# Side-chain replacements in a minibinder against a Maricaulis acetyltransferase

The target was [ribosomal protein bS18]-alanine N-acetyltransferase from Maricaulis.

Target sequence: MSVTIERAGTDAAGELAALHAVCFAAAWSEREFASLLQTAGVTALILRGDGEARGLVVVRQALDEAEILTIGIAPHARVSGRGGQLLAAAQDGLMQAGCGRVFLEVSVANTAAQKLYARAGYRQVGLRKAYYADGTDALVLEKWLREDGQTPA

Starting binder sequence: MSKREQKLEMVREEAEELGKKIEEFKKEFPDNDSEELKELLEAFKELLEKLEKGGGVDVRELFKQAHPIRRMLMRLEDKEEEKR

In silico complex, binder last:
């Protein structure tokens, strides 16, 4: 299976919404994705396998920091490393755009995702009580991206 | 202007735009008294209160709070459109 990761254009809202709906119970609508894609600092990437959309990530950057707003791999396409590949591609784009750190939320019940983020260098910096609709808490994770020329002269 | 101050200004501008959209919704649908609207208004009030305080407030948190408010408004708008 050939895998590509590409930036989604503003006309991809329907595809993103369809993919989000197979990833999450509380999925975002096509209109919500269309609004996000027109928002300053927002970038969406699609992971494709054999031309078929199988994963998405949406980030929003404000100056030197960014949030991962959503990230998912379709259940039938979850193989080791796909989430990490998509996360790495998003981080590369953010770093090229001058972003120095990235934040995200993850359910305390989602152990697999927590392990993925820990391996990717994220560490916990906070907790949001009763963050999700089902009353579960969210861990707030942070990663500092490496910046060229960081050593002071 | 510091990066923190620049980000605060960005959030203030976003909150201003969102507030205008919320007021437009209330004017267009004055009979809407749903729990969803009440939740949206409370969340927006909290965002504005944090913006007013300024000092010690994590600007990233302010950006984070704006996303769900915008989505709640869009869902309310969609529900009103479906009634037609």
């Amino acid at each position: 299976m050939s895998v590509t990761i590409e930036r989604a254009g503003t006309d991809a809202a329907g595809e993103l919404a369809a993919l989000h709906a197979v990833c999450f119970a509380a999925a975002w609508s096509e209109r919500e994705f269309a609004s996000l894609l027109q928002t300053a600092g927002v970038t969406a990437l699609i992971l494709r396998g054999d031309g078929e959309a199988r994963g998405l990530v949406v980030v929003r950057q404000a100056l030197d920091e960014a949030e991962i707003l959503t990230i998912g791999i379709a259940p039938h396409a979850r193989v080791s490393g796909r989430g990490g590949q998509l996360l790495a591609a998003a981080q590369d784009g953010l770093m090229q755009a001058g972003c120095g750190r990235v934040f995200l939320e993850v359910s305390v019940a989602n152990t697999a995702a927590q392990k993925l983020y820990a391996r990717a260098g994220y560490r916990q910096v906070g907790l949001r009580k009763a963050y999700y609709a089902d009353g579960t808490d969210a861990l707030v994770l942070e990663k500092w991206l490496r910046e060229d020329g960081q050593t002071p002269a | 202007m510091s990066k923190r101050e620049q980000k605060l200004e960005m959030v203030r501008e976003e909150a201003e735009e969102l507030g205008k959209k919320i007021e437009e919704f209330k004017k267009e649908f004055p009979d809407n008294d749903s729990e969803e609207l009440k939740e949206l208004l409370e969340a927006f009030k909290e965002l504005l209160e944090k913006l007013e305080k300024g000092g010690g407030v994590d600007v990233r948190e302010l950006f984070k709070q704006a996303h769900p408010i915008r989505r709640m408004l869009m869902r309310l708008e969609d529900k009103e459109e479906e009634k037609r």

All structures and binding effects described here were predicted by computation, and none was measured experimentally.

## Trial 1: R60W, H67I and R71N

These replacements lay in the binder's third helix. Arg60 had touched target Phe103 and formed a salt bridge with target Glu67, His67 had touched target Leu69, and Arg71 had rested on target Trp28 and Glu32.

Computed binding went down, and the starting sequence remained the working design. Trp60 lay against target Arg60, Ala62, Ala66, Glu67 and Phe103 but could form no salt bridge. Ile67 found no stable partner, and the short Asn71 reached only Glu32. Any of these losses could have contributed.

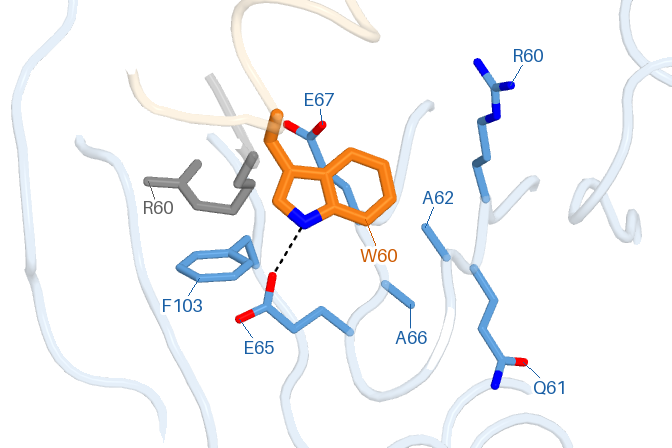
Binder R60W near target Arg60, Ala62, Glu67 and Phe103, with the old side chain gray, the new one orange and target residues blue. These views use one predicted model apiece and draw its polar contacts as dashes; the discussion ignores those that don't recur across predictions.

## Trial 2: R71L and R84Q

Binder Arg71 had spanned target Trp28 and Glu32, while the terminal Arg84 had made no lasting contact.

The pair was disfavored by the calculation. Gln84 also stayed off the target, and Leu71 touched only Glu32. With these binder neighbors, leucine did not reach Trp28, which may explain the loss.

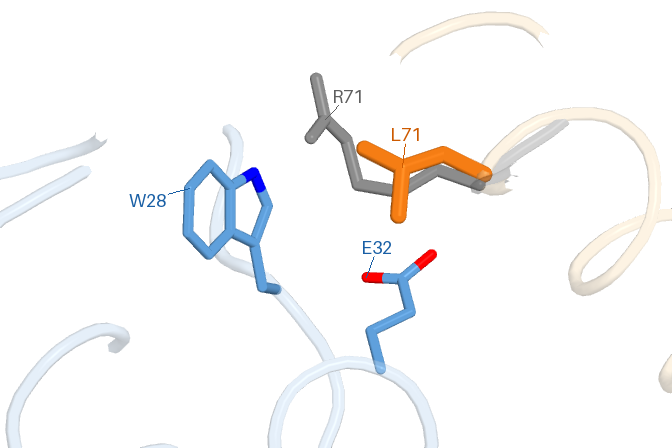
Binder R71L beside target Trp28 and Glu32.

## Trial 3: K7R and F63Y

In the binder's first helix, Lys7 had touched target Leu63 and formed salt bridges with target Asp64 and Glu65. In the third, Phe63 had lain against target Arg60 and Ala62.

The variant ranked lower. Arg7 kept the salt bridges and added target Ala62, but came close to the positive target Arg101. Tyr63 kept the phenylalanine's partners. Charge repulsion or a poorly accommodated hydroxyl might have been responsible.

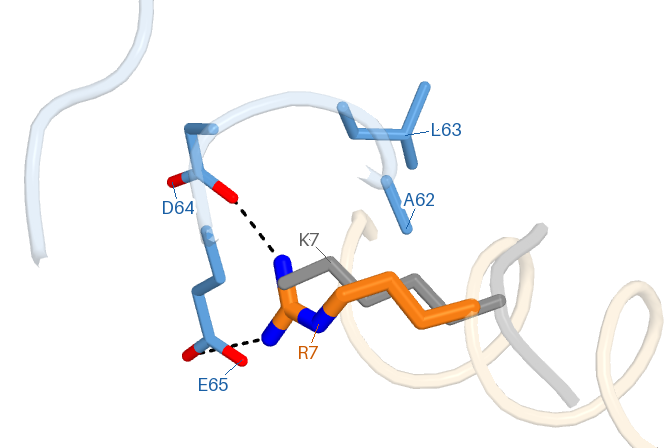
Binder K7R with target Ala62, Leu63, Asp64 and Glu65.

## Trial 4: E14K and R75Y

Binder Glu14, in the first helix, had been paired with target Arg60, and binder Arg75, in the third, with target Glu32.

The result was a large predicted loss, and the binder could not be placed reliably. Both replacements removed a complementary charge, and Lys14 would probably have been repelled by the arginine that glutamate attracted.

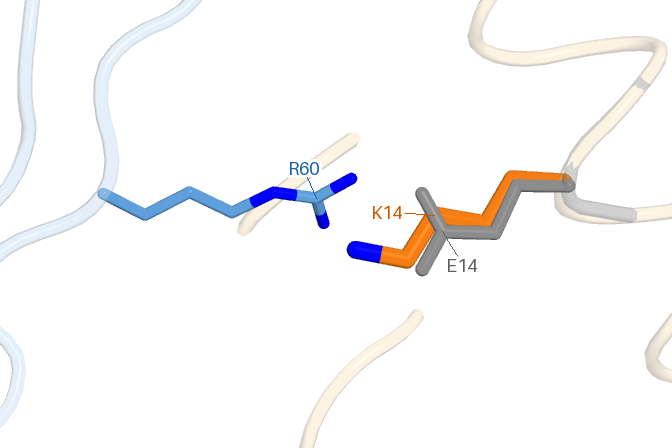
Binder E14K near target Arg60, with the variant superimposed on the earlier design's pose.

## Trial 5: K7F and H67Y

Binder Lys7 had engaged the acidic target residues Asp64 and Glu65, and binder His67 had contacted target Leu69.

These aromatic replacements were computed to be unfavorable, and the binder shifted on the target. Phe7 only grazed target Ala62 and Leu63, while Tyr67 met target Leu36. Binder Lys64 lost its salt bridge to target Glu67, and binder Arg60 moved from near target Arg128 toward Arg101. The new rings apparently did not make up for the lost charge pairs.

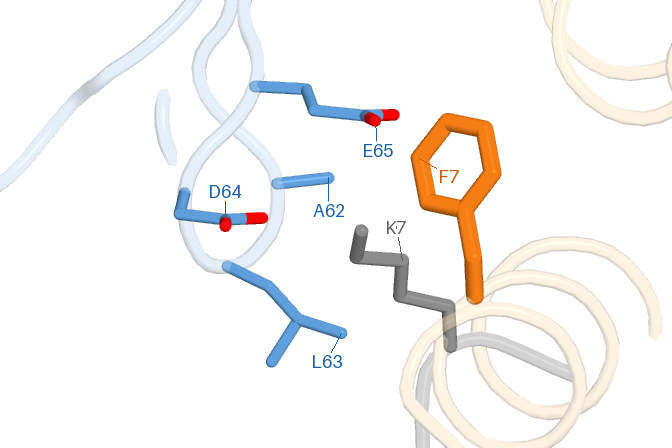
Binder K7F alongside target Ala62, Leu63, Asp64 and Glu65.

## Trial 6: K3E, Q6R and F63V

Lys3 and Gln6, at the start of the binder's first helix, had both leaned on target Leu63. Binder Phe63 had covered target Arg60 and Ala62.

Computed binding fell sharply, and no dependable binding mode emerged. Valine may have been too small to stand in for the ring, or the new charges may have been ill-suited to the surroundings of target Leu63 and Asp64.

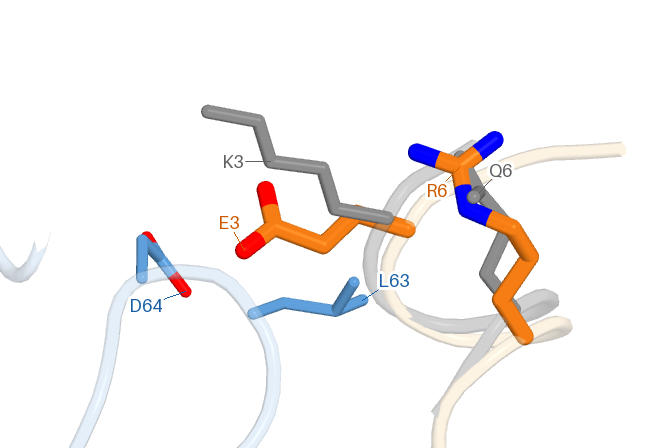
Binder K3E and Q6R near target Leu63 and Asp64.

## Trial 7: E77S and D78N

Binder Glu77 and Asp78, late in the third helix, had each formed a salt bridge with target Arg31.

The calculation strongly disfavored the variant and left its position uncertain. Small neutral side chains offered Arg31 neither an opposite charge nor a broad surface, a plausible cause of the loss.

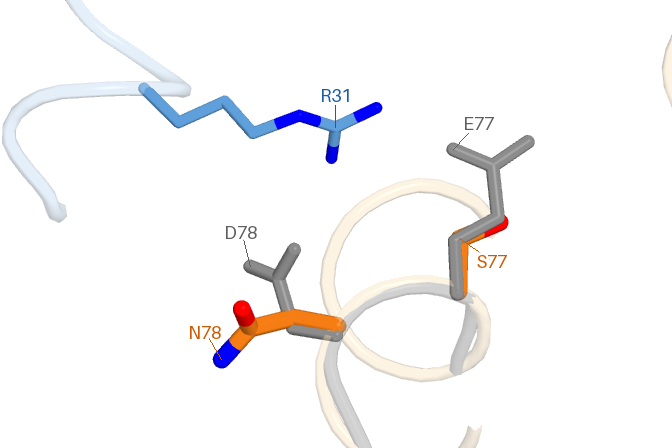
Binder E77S and D78N near target Arg31, with the variant overlaid on the earlier design's pose.

## Trial 8: K3I, E77F and K79A

Binder Lys3 had touched target Leu63, Glu77 had paired with target Arg31, and Lys79 had lacked a stable partner.

The combination gave a large predicted gain and became the working design. Ile3 rested on Leu63, Phe77 lay against Arg31, and Ala79 stayed clear of the target. Elsewhere, binder Lys64 gained a hydrogen bond to target Tyr131, and binder Arg70 gained one to target Ser35.

Isoleucine suits a leucine neighbor, an aromatic face can pack against arginine while Asp78 supplies the opposite charge, and alanine favors helices. Each could have helped, but their effects were not separated.

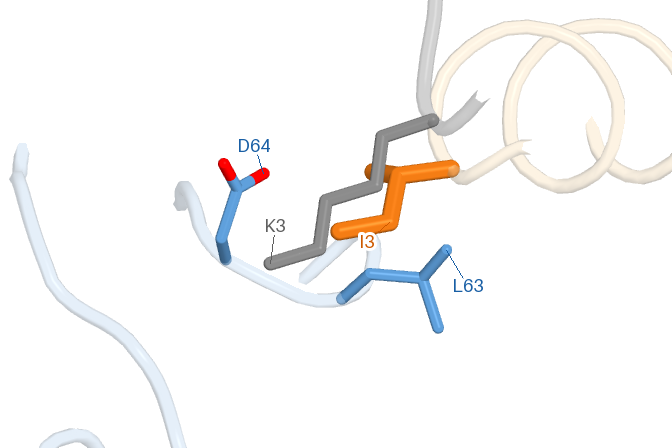
Binder K3I beside target Leu63 and Asp64.

## Trial 9: R60M and F63Y

In the new working design, binder Arg60 had touched target Phe103 and bridged to target Glu67 and Glu105, despite the nearby target Arg128. Binder Phe63 had still contacted target Arg60 and Ala62.

The variant ranked far lower. Met60 lay on target Glu65, Ala66 and Glu67, and Tyr63 found no new partner. Binder Lys64 lost its links to target Glu67 and Tyr131 and approached Arg128. A neutral residue at position 60 probably served this acidic patch poorly, although the tyrosine may have shared the blame.

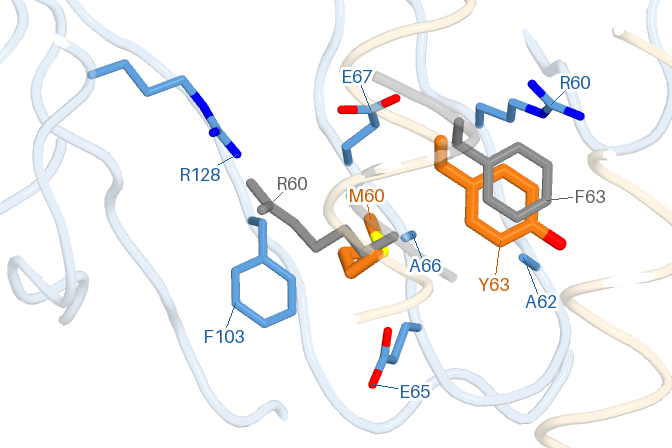
Binder R60M and F63Y among target residues including Arg60, Ala62, Glu67, Phe103 and Arg128.

## Trial 10: E61Y and R71N

Binder Glu61 had formed a salt bridge with target Arg128. Binder Arg71 had touched target Trp28 and formed a salt bridge with target Glu32.

Computed binding went down steeply. Tyr61 touched Arg128 without balancing its charge, and Asn71 again fell short of Trp28. Binder Lys64 lost its hydrogen bond to target Tyr131, and binder Lys7 neared target Arg101. Giving up charge pairs while uncovering Trp28 was the likely cost.

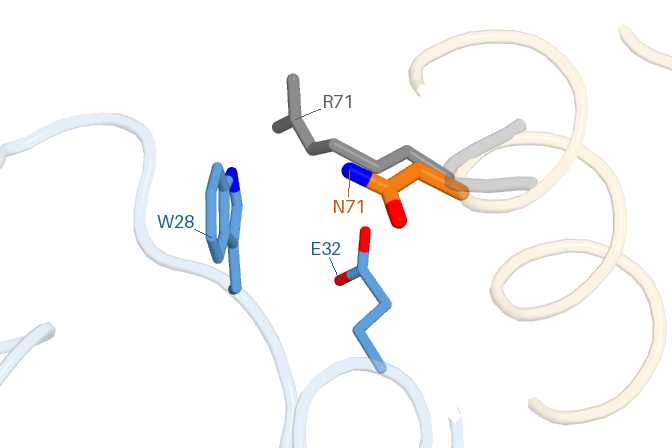
Binder R71N near target Trp28 and Glu32.

## Trial 11: M10K and R70I

Binder Met10, in the first helix, had contacted target Ala62. Binder Arg70, in the third, had hydrogen-bonded to target Ser35 and Thr39.

A large predicted loss followed. Lys10 met target Leu63 instead of Ala62, Ile70 only brushed Ser35, and the bond between binder Lys64 and target Tyr131 disappeared. Isoleucine cannot hydrogen-bond through its side chain, and lysine brought charge to a nonpolar contact, so both may have hurt.

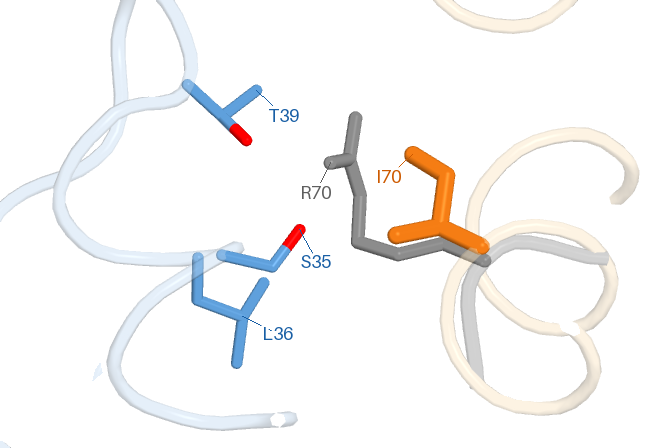
Binder R70I with target Ser35, Leu36 and Thr39.

## Trial 12: R60V, E61Y and F77E

Binder Arg60 had paired with target Glu67 and Glu105, and binder Glu61 with target Arg128. Phe77, here returned to the original glutamate, had rested on target Arg31.

The set was computed to be highly unfavorable. Val60 touched target Glu65 and Phe103, and Tyr61 touched target Glu105, Arg128 and Tyr131. Glu77 regained its salt bridge, and binder Asp58 paired with Arg128. However, the hydrogen bonds gained in trial 8 vanished. The new contacts apparently could not offset the disrupted polar network.

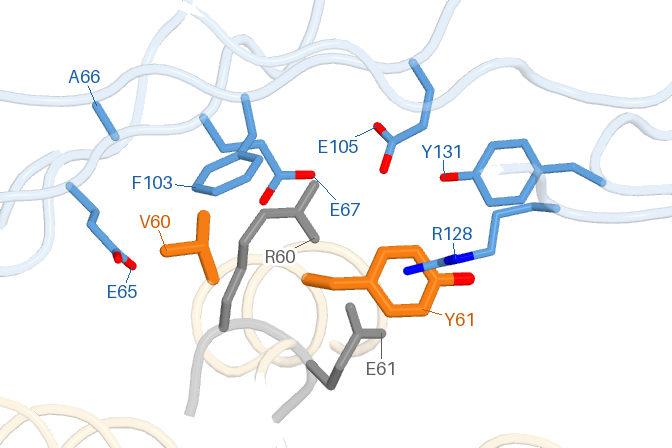
Binder R60V and E61Y among target Glu65, Glu67, Phe103, Glu105, Arg128 and Tyr131.

## Trial 13: H67I and R71L

In the working design, binder His67 had touched target Trp28 and Leu36. One helical turn away, Arg71 had touched Trp28 and paired with target Glu32.

The calculation favored this pair, and both replacements were carried forward. Ile67 contacted target Leu36 and Leu69, and Leu71 contacted Trp28, Glu32 and Leu36. Joint coverage of this hydrophobic patch seemingly outweighed the lost salt bridge and a new proximity between binder Asp78 and the like-charged Glu32.

Each replacement had appeared in a lower-ranked variant, in trials 1 and 2. Their benefit may therefore have depended on each other or on the trial 8 replacements.

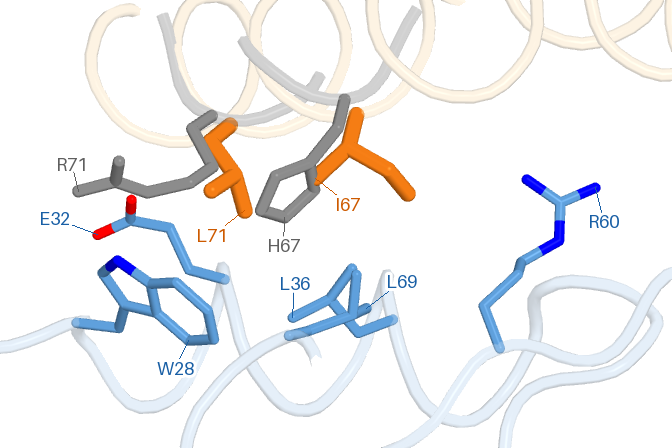
Binder H67I and R71L with target Trp28, Glu32, Leu36 and Leu69.

## Trial 14: I3L, E14M and E81R

Binder Ile3 had by now only skimmed target Leu63 and Asp64, and Glu81 had lightly touched target Arg31. Binder Glu14 had retained its salt bridge to target Arg60.

Computed binding dropped greatly, with no reliable placement of the binder. Loss of the Glu14 charge pair was a likely cause, though Arg81 might also have repelled Arg31.

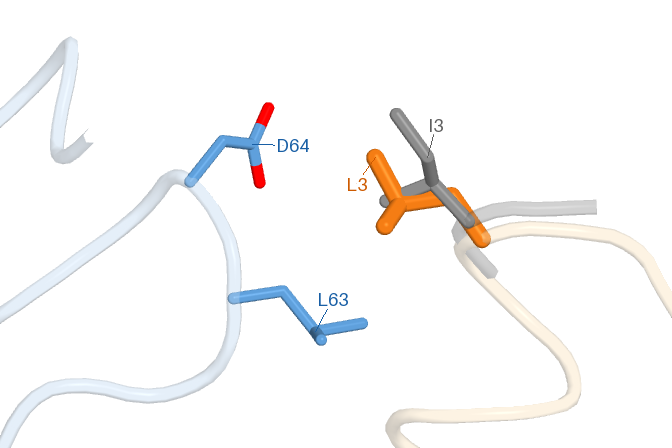
Binder I3L near target Leu63 and Asp64.

## Trial 15: Q6R and E14K

Binder Gln6 had rested on target Leu63, and binder Glu14 had paired with target Arg60.

This variant ranked far below the working design, and its binding mode was unresolved. Every variant lacking Glu14 behaved this way, suggesting that its salt bridge anchored the first helix. Glu14 was never replaced alone, however, and Q6R had also accompanied a large predicted loss in trial 6.

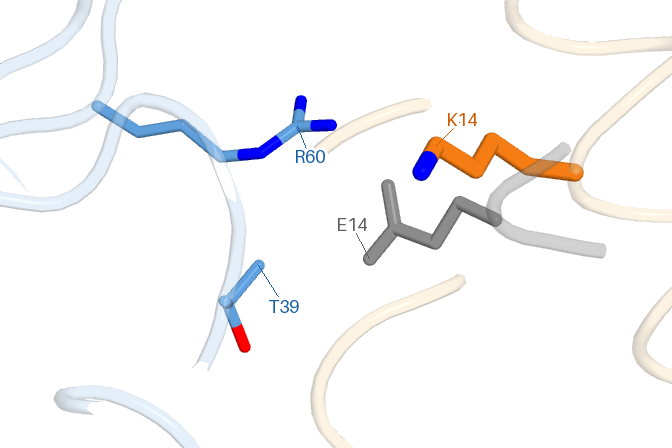
Binder E14K near target Thr39 and Arg60.

## Trial 16: L71I and E81F

Binder Leu71 had contacted target Trp28, Glu32 and Leu36, while Glu81 had sat at the edge of target Arg31.

The outcome was a large predicted loss. Ile71 kept Trp28 and Glu32 but missed Leu36, and Phe81 lay on Arg31. Isoleucine branches nearer the backbone and may have fitted less well, but these modest contact changes did not explain the size of the loss.

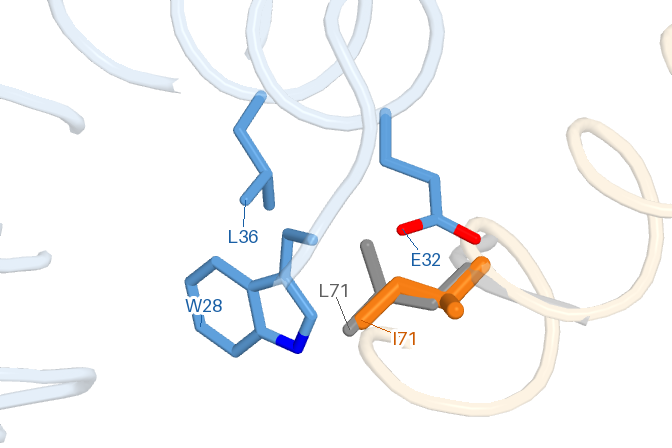
Binder L71I with target Trp28, Glu32 and Leu36.

## The final design and the target's preferences

The best design was that of trial 13, carrying K3I, H67I, R71L, E77F and K79A. It ranked far higher than the start, and its interface was predicted with confidence.

Final binder sequence: MSIREQKLEMVREEAEELGKKIEEFKKEFPDNDSEELKELLEAFKELLEKLEKGGGVDVRELFKQAIPIRLMLMRLFDAEEEKR

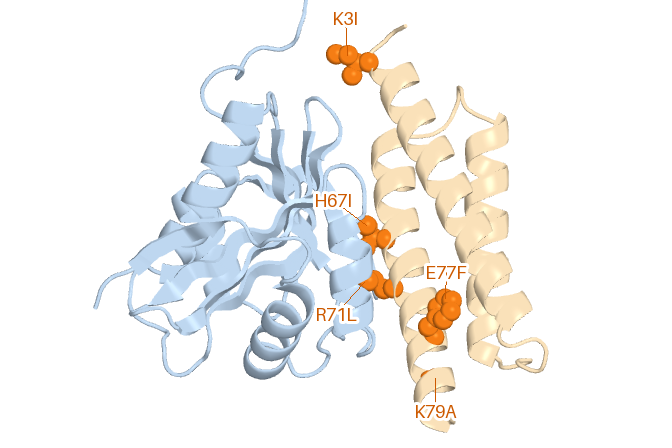
The final complex, with the target pale blue, the binder pale orange and side chains that differ from the start shown as orange spheres.

The predictions favored a hydrophobic core bordered by matched charges, although all the evidence came from grouped replacements. Binder Ile67 and Leu71 together covered target Trp28, Leu36 and Leu69, and binder Phe63 and Met10 supplied nonpolar contact around target Ala62. Target Arg31 was best served by an aromatic residue at binder position 77, with Met74 and the acidic Asp78 alongside.

Around that core, the calculation favored acids at binder positions 14 and 61, facing target Arg60 and Arg128. It also favored keeping long basic side chains: Lys7 for target Asp64 and Glu65, Lys64 for target Glu67, Glu105 and Tyr131, Arg70 for target Ser35 and Thr39, and Arg75 for target Glu32. Arginine remained preferred at binder position 60, although in the final model it touched only target Phe103.

The predictions argued against neutralizing or reversing these charges, especially at binder position 14, and against variants with arginine at 6, tyrosine or valine at 63, or asparagine or isoleucine at 71.